The target is ATP/cobalamin adenosyltransferase: MVESVQLETAKEVIDAAEQRAEEIDNPMVIAVSNSEGNLVAQHRMDGAWLASIDISRNKAYTAAALDMPTHDLADPTRPGKSLYGLQNTNQGRMVIFGGGYPLERDGDIVGAIGVSGGAVEQDMDVAESGVDRFDERSP

The starting design is an 89-residue minibinder: HSEAERRELLENVQGIAREIIGFYLEDEELRARLNRRLVAARTADEAGAAVREFLDAIRDTEDYEMVLDYLPIFKDRFGEAVYRVLLGQ

A model of the two together, with the target as the first chain:
Amino acid sequence: MVESVQLETAKEVIDAAEQRAEEIDNPMVIAVSNSEGNLVAQHRMDGAWLASIDISRNKAYTAAALDMPTHDLADPTRPGKSLYGLQNTNQGRMVIFGGGYPLERDGDIVGAIGVSGGAVEQDMDVAESGVDRFDERSP
Amino acid sequence: HSEAERRELLENVQGIAREIIGFYLEDEELRARLNRRLVAARTADEAGAAVREFLDAIRDTEDYEMVLDYLPIFKDRFGEAVYRVLLGQ
């Protein structure tokens, strides 16, 4: 049985993402959830916009719930596609733009990261740094 | 409304708009210009002007309907005032 992400791991993932956000000079809000999509830790860097608190948390929620990066939801949520209307489900928590990524061990989801505060490409860059740190952590 | 409420409104609009514009607007030059306007905005009205231009730019595309269907979700999460600005009003 693969253990869901806990606080120590969440802090390591967040630290790596923060380091990248500092390198690109764009303050972010970074959230990490467990495999059920429940928040484990969230950091708001100084200067990050207020809306990014909610958005980062829900990017992590969405990635955990669907076990896929949030940027992959753009096409399936168009009219006529299999996930059309997804953004209106789960009390409006589903985010269909980039910056959310699952954290996986041996093919099983164990958590997710969500990043918001810049352009979508910057959010994705910062989130990927957290994912890379998570992947490196595995023995 | 208080200064804190005006700042909160602005920062919520800025954060949501930058994500939505970055995701749906394919014109790289316009996207960069609107992002600069969002960052520079000091009032919700100024941020709203950038959102209005974004909506106009995508009005004749398939993405316009998707954006309009998505924006009401932010009303429930961030309130009526945020939603009205995001509609470009």

The site on the target combines hydrophobic patches, around Trp49, Leu50 and Ala51 and around Ile96 and Phe97, with charged residues such as Arg44, Asp54, Lys59 and Arg78. The binder meets it mainly through helices 1 and 4. All structures and shifts in binding described here are computed, and none has been checked by experiment. Each variant is built on, and compared with, the best design so far, called the incumbent.

## Variant 1

Which way does binding move with A4R? Upward, by prediction, and the variant becomes the incumbent. Neither alanine nor arginine at this helix 1 position keeps a steady contact with the target, so the contacts do not explain the gain.

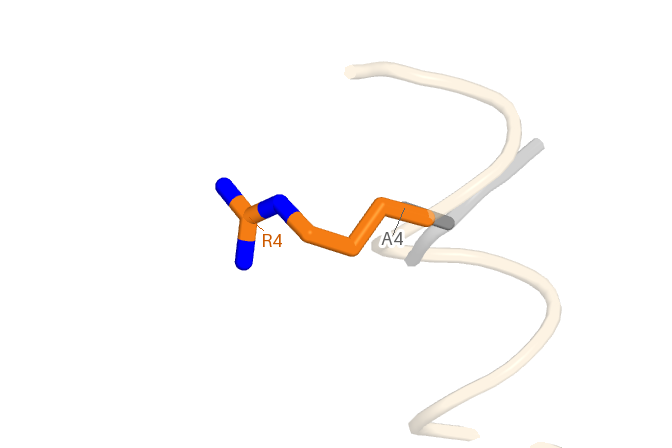
A4R is shown with no target residue near enough to draw; close-ups use gray for the old side chain, orange for the new and blue for the target. Here and below, any dashes link polar atoms that lie close in one sampled model; the text goes by what most predictions agree on, which may be fewer bonds.

## Variant 2

Would E8F with N12Y loosen the binder's grip? Yes, the modelled grip loosens greatly, and both changes are dropped. In helix 1, Phe8 still lies against target Leu50, and Tyr12 against target Leu50 and Ala51. However, the hydrogen bond from binder Asn12 to the target's Ala51 backbone disappears, as does that from binder Glu11 to the Leu50 backbone. The bulky rings may keep the helix from settling where those bonds can form.

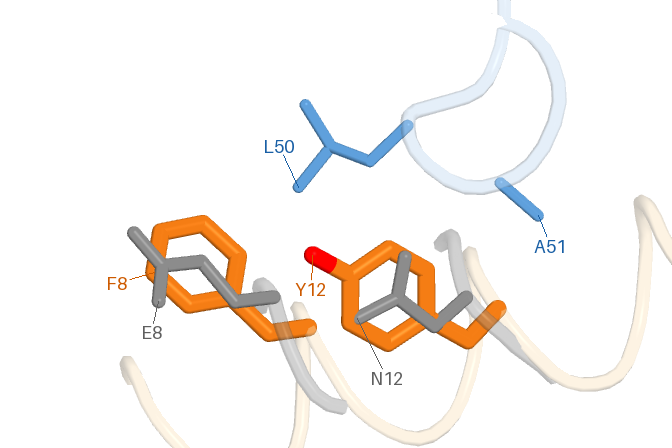
E8F and N12Y are shown beside target Leu50 and Ala51.

## Variant 3

What does Y70W mean for target engagement? Stronger engagement is predicted, and the change joins A4R in the incumbent. In helix 4, Tyr70 rests on target Gln87, Ile96 and Phe97 and hydrogen-bonds to the Ile96 backbone. Tryptophan gives up that bond but keeps the packing and also reaches target Val95, so its broader ring plausibly covers this hydrophobic loop better. Contacts shift elsewhere too: binder Gln14 gains a hydrogen bond to target Trp49, while binder Arg18 loses those to target Asn26 and Gln122.

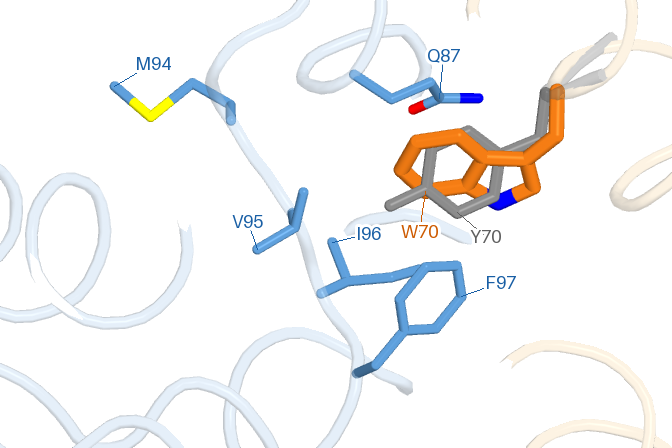
Y70W is shown with target Gln87, Val95, Ile96 and Phe97.

## Variant 4

How does W70A compare with the incumbent? It is expected to underperform, so Trp70 stays. Alanine only grazes target Gln87 and loses the packing on Val95, Ile96 and Phe97, while binder Phe74 also parts from target Phe97. This supports the idea that the loop favors a large side chain lying across it.

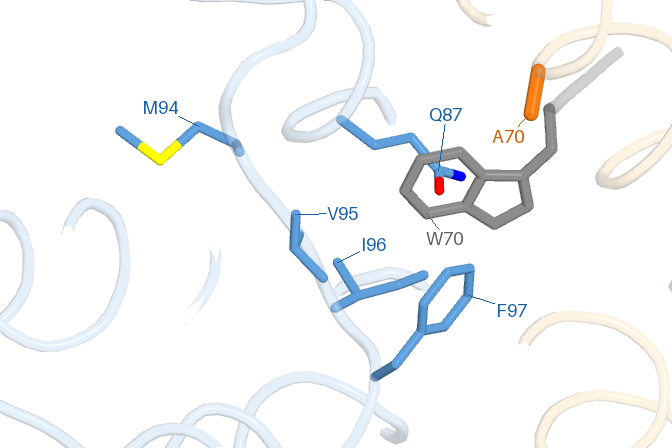
W70A is shown with target Gln87, Val95, Ile96 and Phe97.

## Variant 5

What is the binding consequence of E19T with F23K? Decline. The predicted drop is large, and neither change is kept. In helix 1, Glu19 forms a salt bridge with target Lys59, hydrogen-bonds to Ser116 and touches Ile55 and Phe97; the short, neutral threonine retains only Phe97. Binder Lys23 keeps the phenylalanine's contacts with target Ala74 and Phe97 but loses Ile96. The missing polar bonds are a plausible cause, though the paired changes cannot be judged separately.

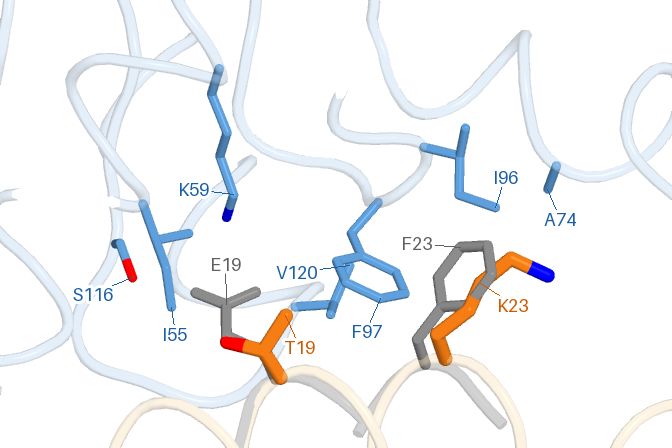
E19T and F23K are shown with target Lys59, Ala74, Ile96, Phe97 and Ser116.

## Variant 6

What does E11W do to affinity? It lowers predicted affinity sharply, and Glu11 stays. Tryptophan at this helix 1 position touches target Trp49 and Leu50, just as glutamate does, but the salt bridge to target Arg44 and the hydrogen bond to the Leu50 backbone are gone. Hydrophobic bulk appears to be a poor substitute for a well-paired carboxylate.

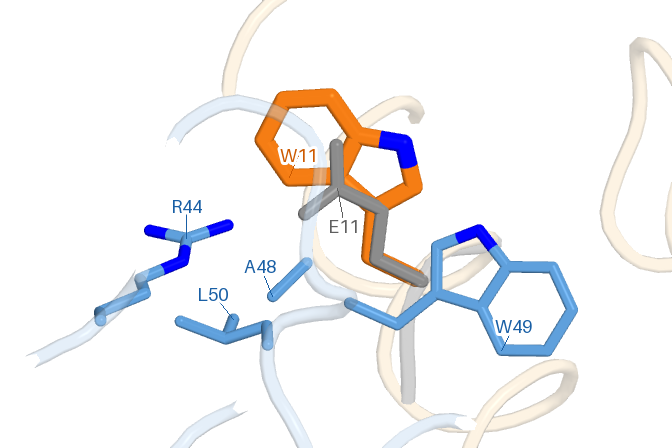
E11W is shown with target Arg44, Trp49 and Leu50.

## Variant 7

In which direction do G15L and E62M move binding? Far downward, by prediction, and the incumbent stands. Gly15 in helix 1 lightly brushes target Trp49, Ala51 and Ile55, while Glu62 in helix 4 forms a salt bridge with target Arg78 and touches Pro79. The variant cannot be placed reliably on the target, so its contacts are unknown. Leucine may not fit where glycine does, and methionine cannot form a salt bridge, but either explanation is conjecture.

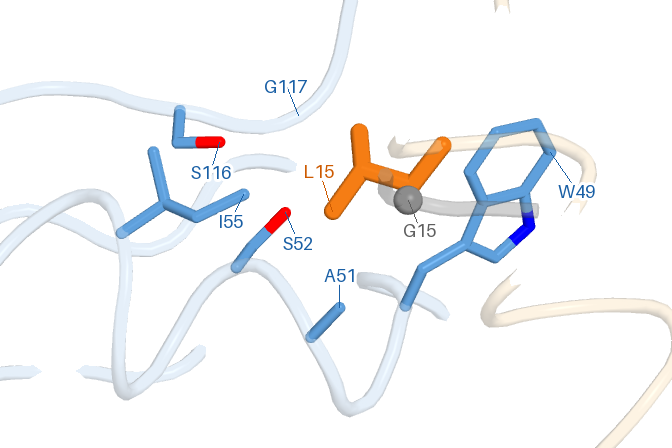
G15L is shown with target Trp49, Ala51 and Ile55.

## Variant 8

Would a variant carrying N12D and F78Y lose grip? Yes, its grip is expected to loosen, and it is set aside. Binder Asp12 keeps the hydrogen bond to the target's Ala51 backbone but no longer packs against that residue. In helix 4, Tyr78 gains a hydrogen bond to target Asp54 while losing the phenylalanine's contacts with target Ala51 and Ile55. Together, the more polar side chains seem to sacrifice more in packing than the new bond repays.

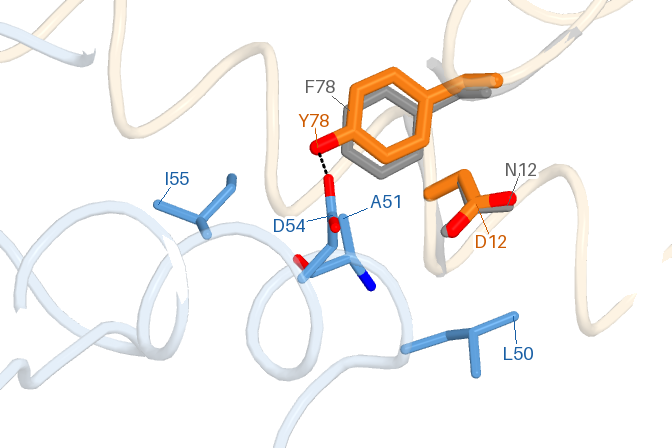
N12D and F78Y are shown with target Leu50, Ala51, Asp54 and Ile55.

## Variant 9

What follows from F23N for target engagement? The prediction is essentially no change, and the incumbent remains. Binder Asn23 still touches target Phe97 but no longer reaches Ala74 or Ile96, and binder Ile20 and Trp70 lose some packing too. Despite its contacts, the phenyl ring at position 23 appears dispensable.

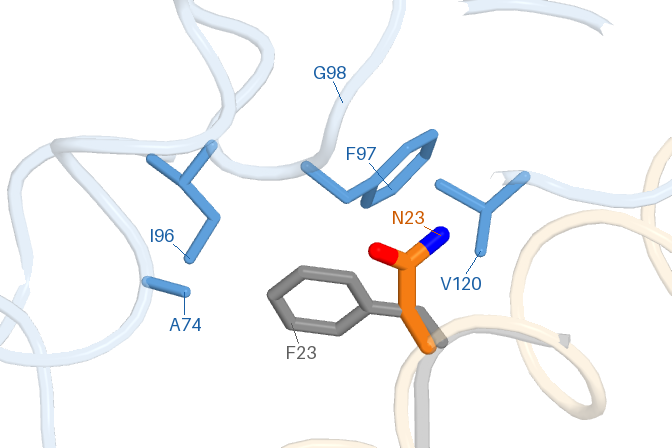
F23N is shown with target Ala74, Ile96 and Phe97.

## Variant 10

How does V39N with R77K fare against the incumbent? It is predicted to underperform, and neither change is kept. Val39 in helix 2 sits against target Trp49, which asparagine scarcely reaches. In helix 4, Lys77 preserves the salt bridge to target Asp54 but lacks arginine's hydrogen bond to the target's Gln91 backbone. Either loss could matter, and relieving the like-charge approach to target Arg93 evidently does not compensate.

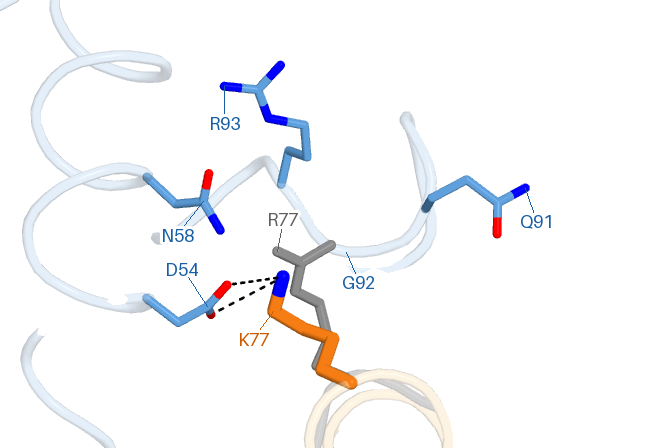
R77K is shown with target Asp54, Gln91 and Arg93.

## Variant 11

Which verdict describes the binding consequence of R31K? None. Computed binding is about the same, and Arg31 stays. This helix 2 arginine forms a salt bridge with target Glu121, whereas lysine makes no lasting target contact. That bridge seems to contribute little, perhaps because water competes well for both charges.

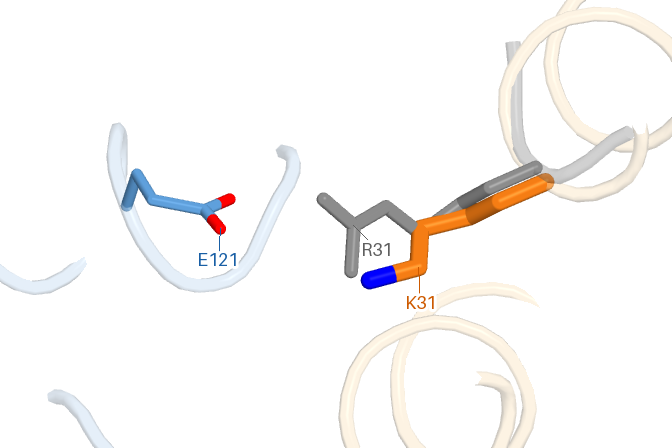
R31K is shown with target Glu121.

## Variant 12

What happens to affinity with R18F? Predicted affinity falls steeply, so Arg18 stays. Phenylalanine at this helix 1 position keeps the contacts with target Trp49 and Gly118 and adds Ala119. Elsewhere, however, binder Trp70, Phe74 and Phe78 lose their packing on target Val95, Phe97 and Ile55, respectively. The rigid ring may shift how the binder sits, at the expense of helix 4.

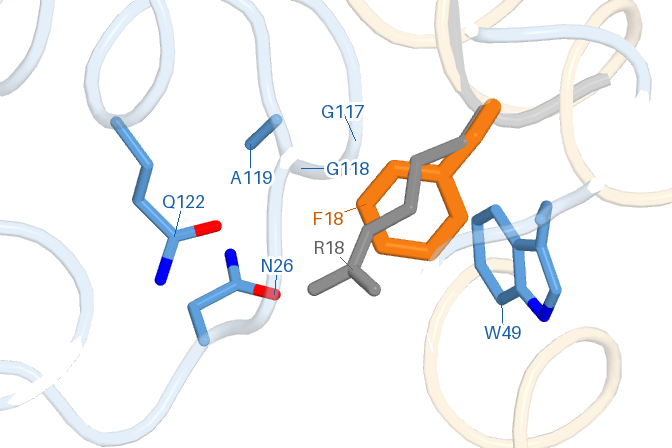
R18F is shown with target Trp49, Gly118 and Ala119.

## Variant 13

Where does binding go with V39R and F78W? Far downward in the prediction, and both changes are discarded. Binder Arg39 only skims target Asn26 and Trp49, whereas valine nestles against Trp49. Binder Trp78 holds on to target Asp54 and Ile55 but loses Ala51, and binder Ile20, Glu62 and Trp70 also lose packing. The larger side chains may fit poorly, though neither can be singled out.

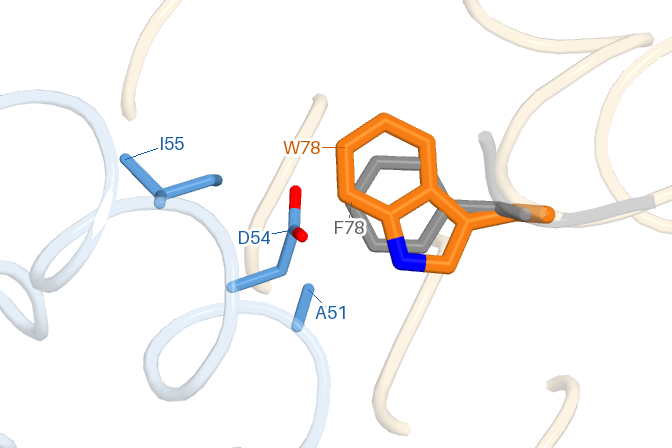
F78W is shown with target Ala51, Asp54 and Ile55.

## Variant 14

Would E8D with F23H weaken the binder's grip? No, the modelled grip tightens, and both changes enter the incumbent. In helix 1, Asp8 touches target Leu50 as glutamate does, and His23 keeps the phenylalanine's contacts with target Ala74, Ile96 and Phe97. Binder Phe74 loses contact with target Phe97. These contacts do not account for the gain, and neither change can take the credit alone.

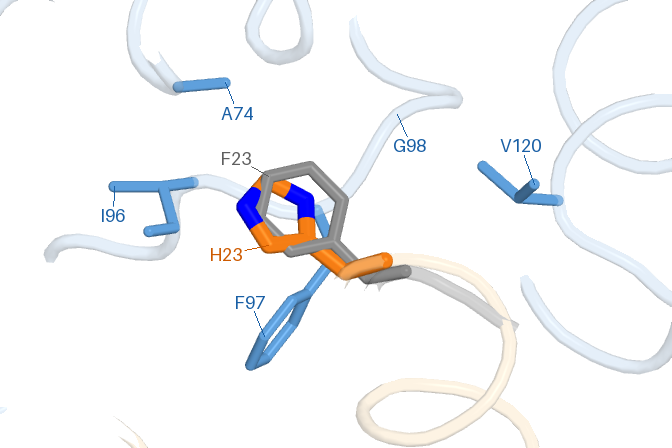
F23H is shown with target Ala74, Ile96 and Phe97.

## Variant 15

How does L86Q affect target engagement? Much weaker engagement is predicted, and Leu86 stays. Neither side chain at this helix 5 position steadily touches the target. Yet binder Gln14 loses its hydrogen bond to target Trp49, and binder Ile20 and His23 part from target Phe97 and Ile96, respectively. The effect looks indirect: leucine may support the binder's own fold in a way that polar glutamine cannot.

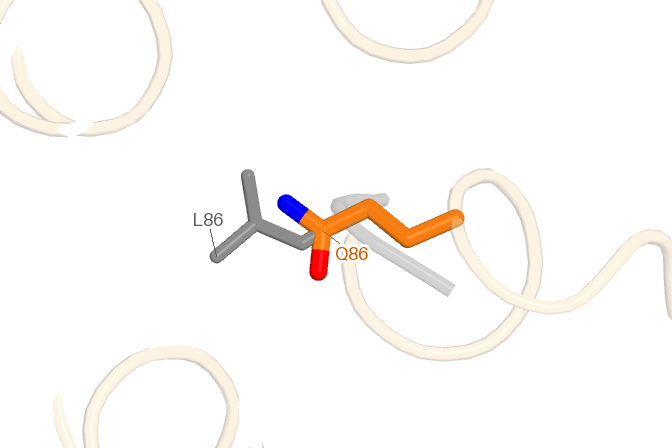
L86Q is shown with no target residue near enough to draw.

## Variant 16

How does M66E measure up to the incumbent? It is expected roughly to match it, so Met66 is retained. In helix 4, methionine lies against target Pro79 and Tyr84, while glutamate makes only glancing contact with target Thr77, Arg78 and Pro79. Binder Glu62 also loses its salt bridge to target Arg78, which suggests that this part of the interface tolerates some loss of contact.

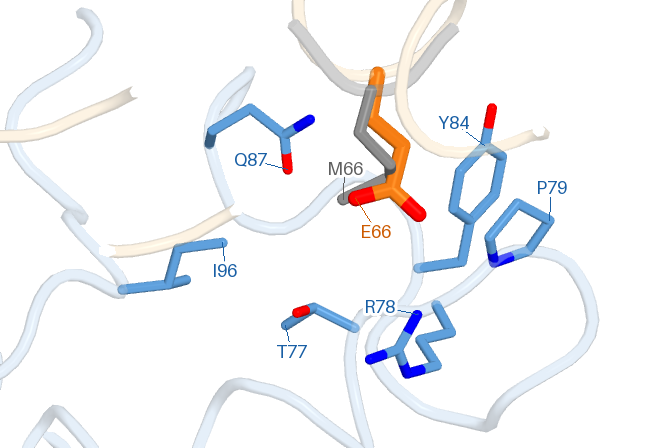
M66E is shown with target Thr77, Arg78, Pro79 and Tyr84.

## The resulting design

The best design overall carries A4R, E8D, F23H and Y70W, and is predicted to bind far better than the start: HSERERRDLLENVQGIAREIIGHYLEDEELRARLNRRLVAARTADEAGAAVREFLDAIRDTEDYEMVLDWLPIFKDRFGEAVYRVLLGQ

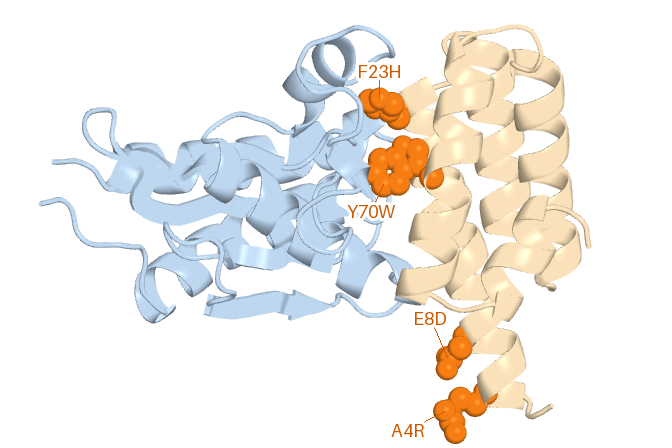
The final complex is shown with the target in pale blue, the binder in pale orange and the side chains that differ from the start as orange spheres.

## What this target wants

On binder helix 1, the predictions favor well-matched polar side chains: Glu11 for target Arg44 and the Leu50 backbone and, on the less direct evidence of paired changes, Asn12 for the target's Ala51 backbone and Glu19 for target Lys59 and Ser116. They also favor flexible Arg18 beside target Trp49, and possibly tiny Gly15.

On helix 4, they favor a broad aromatic, Trp70, across target Val95, Ile96 and Phe97. Paired changes also suggest keeping binder Arg77 by target Asp54 and Gln91, Phe78 on target Ala51 and Ile55, and helix 2's Val39 on target Trp49. Binder positions 23, 31 and 66 each tolerate at least one substitution.

The predictions argue against adding aromatic bulk at binder positions 11 and 18 or at 8 and 12 together, against cutting Trp70 down to alanine, and against making Leu86 polar, even though it has no steady contact with the target.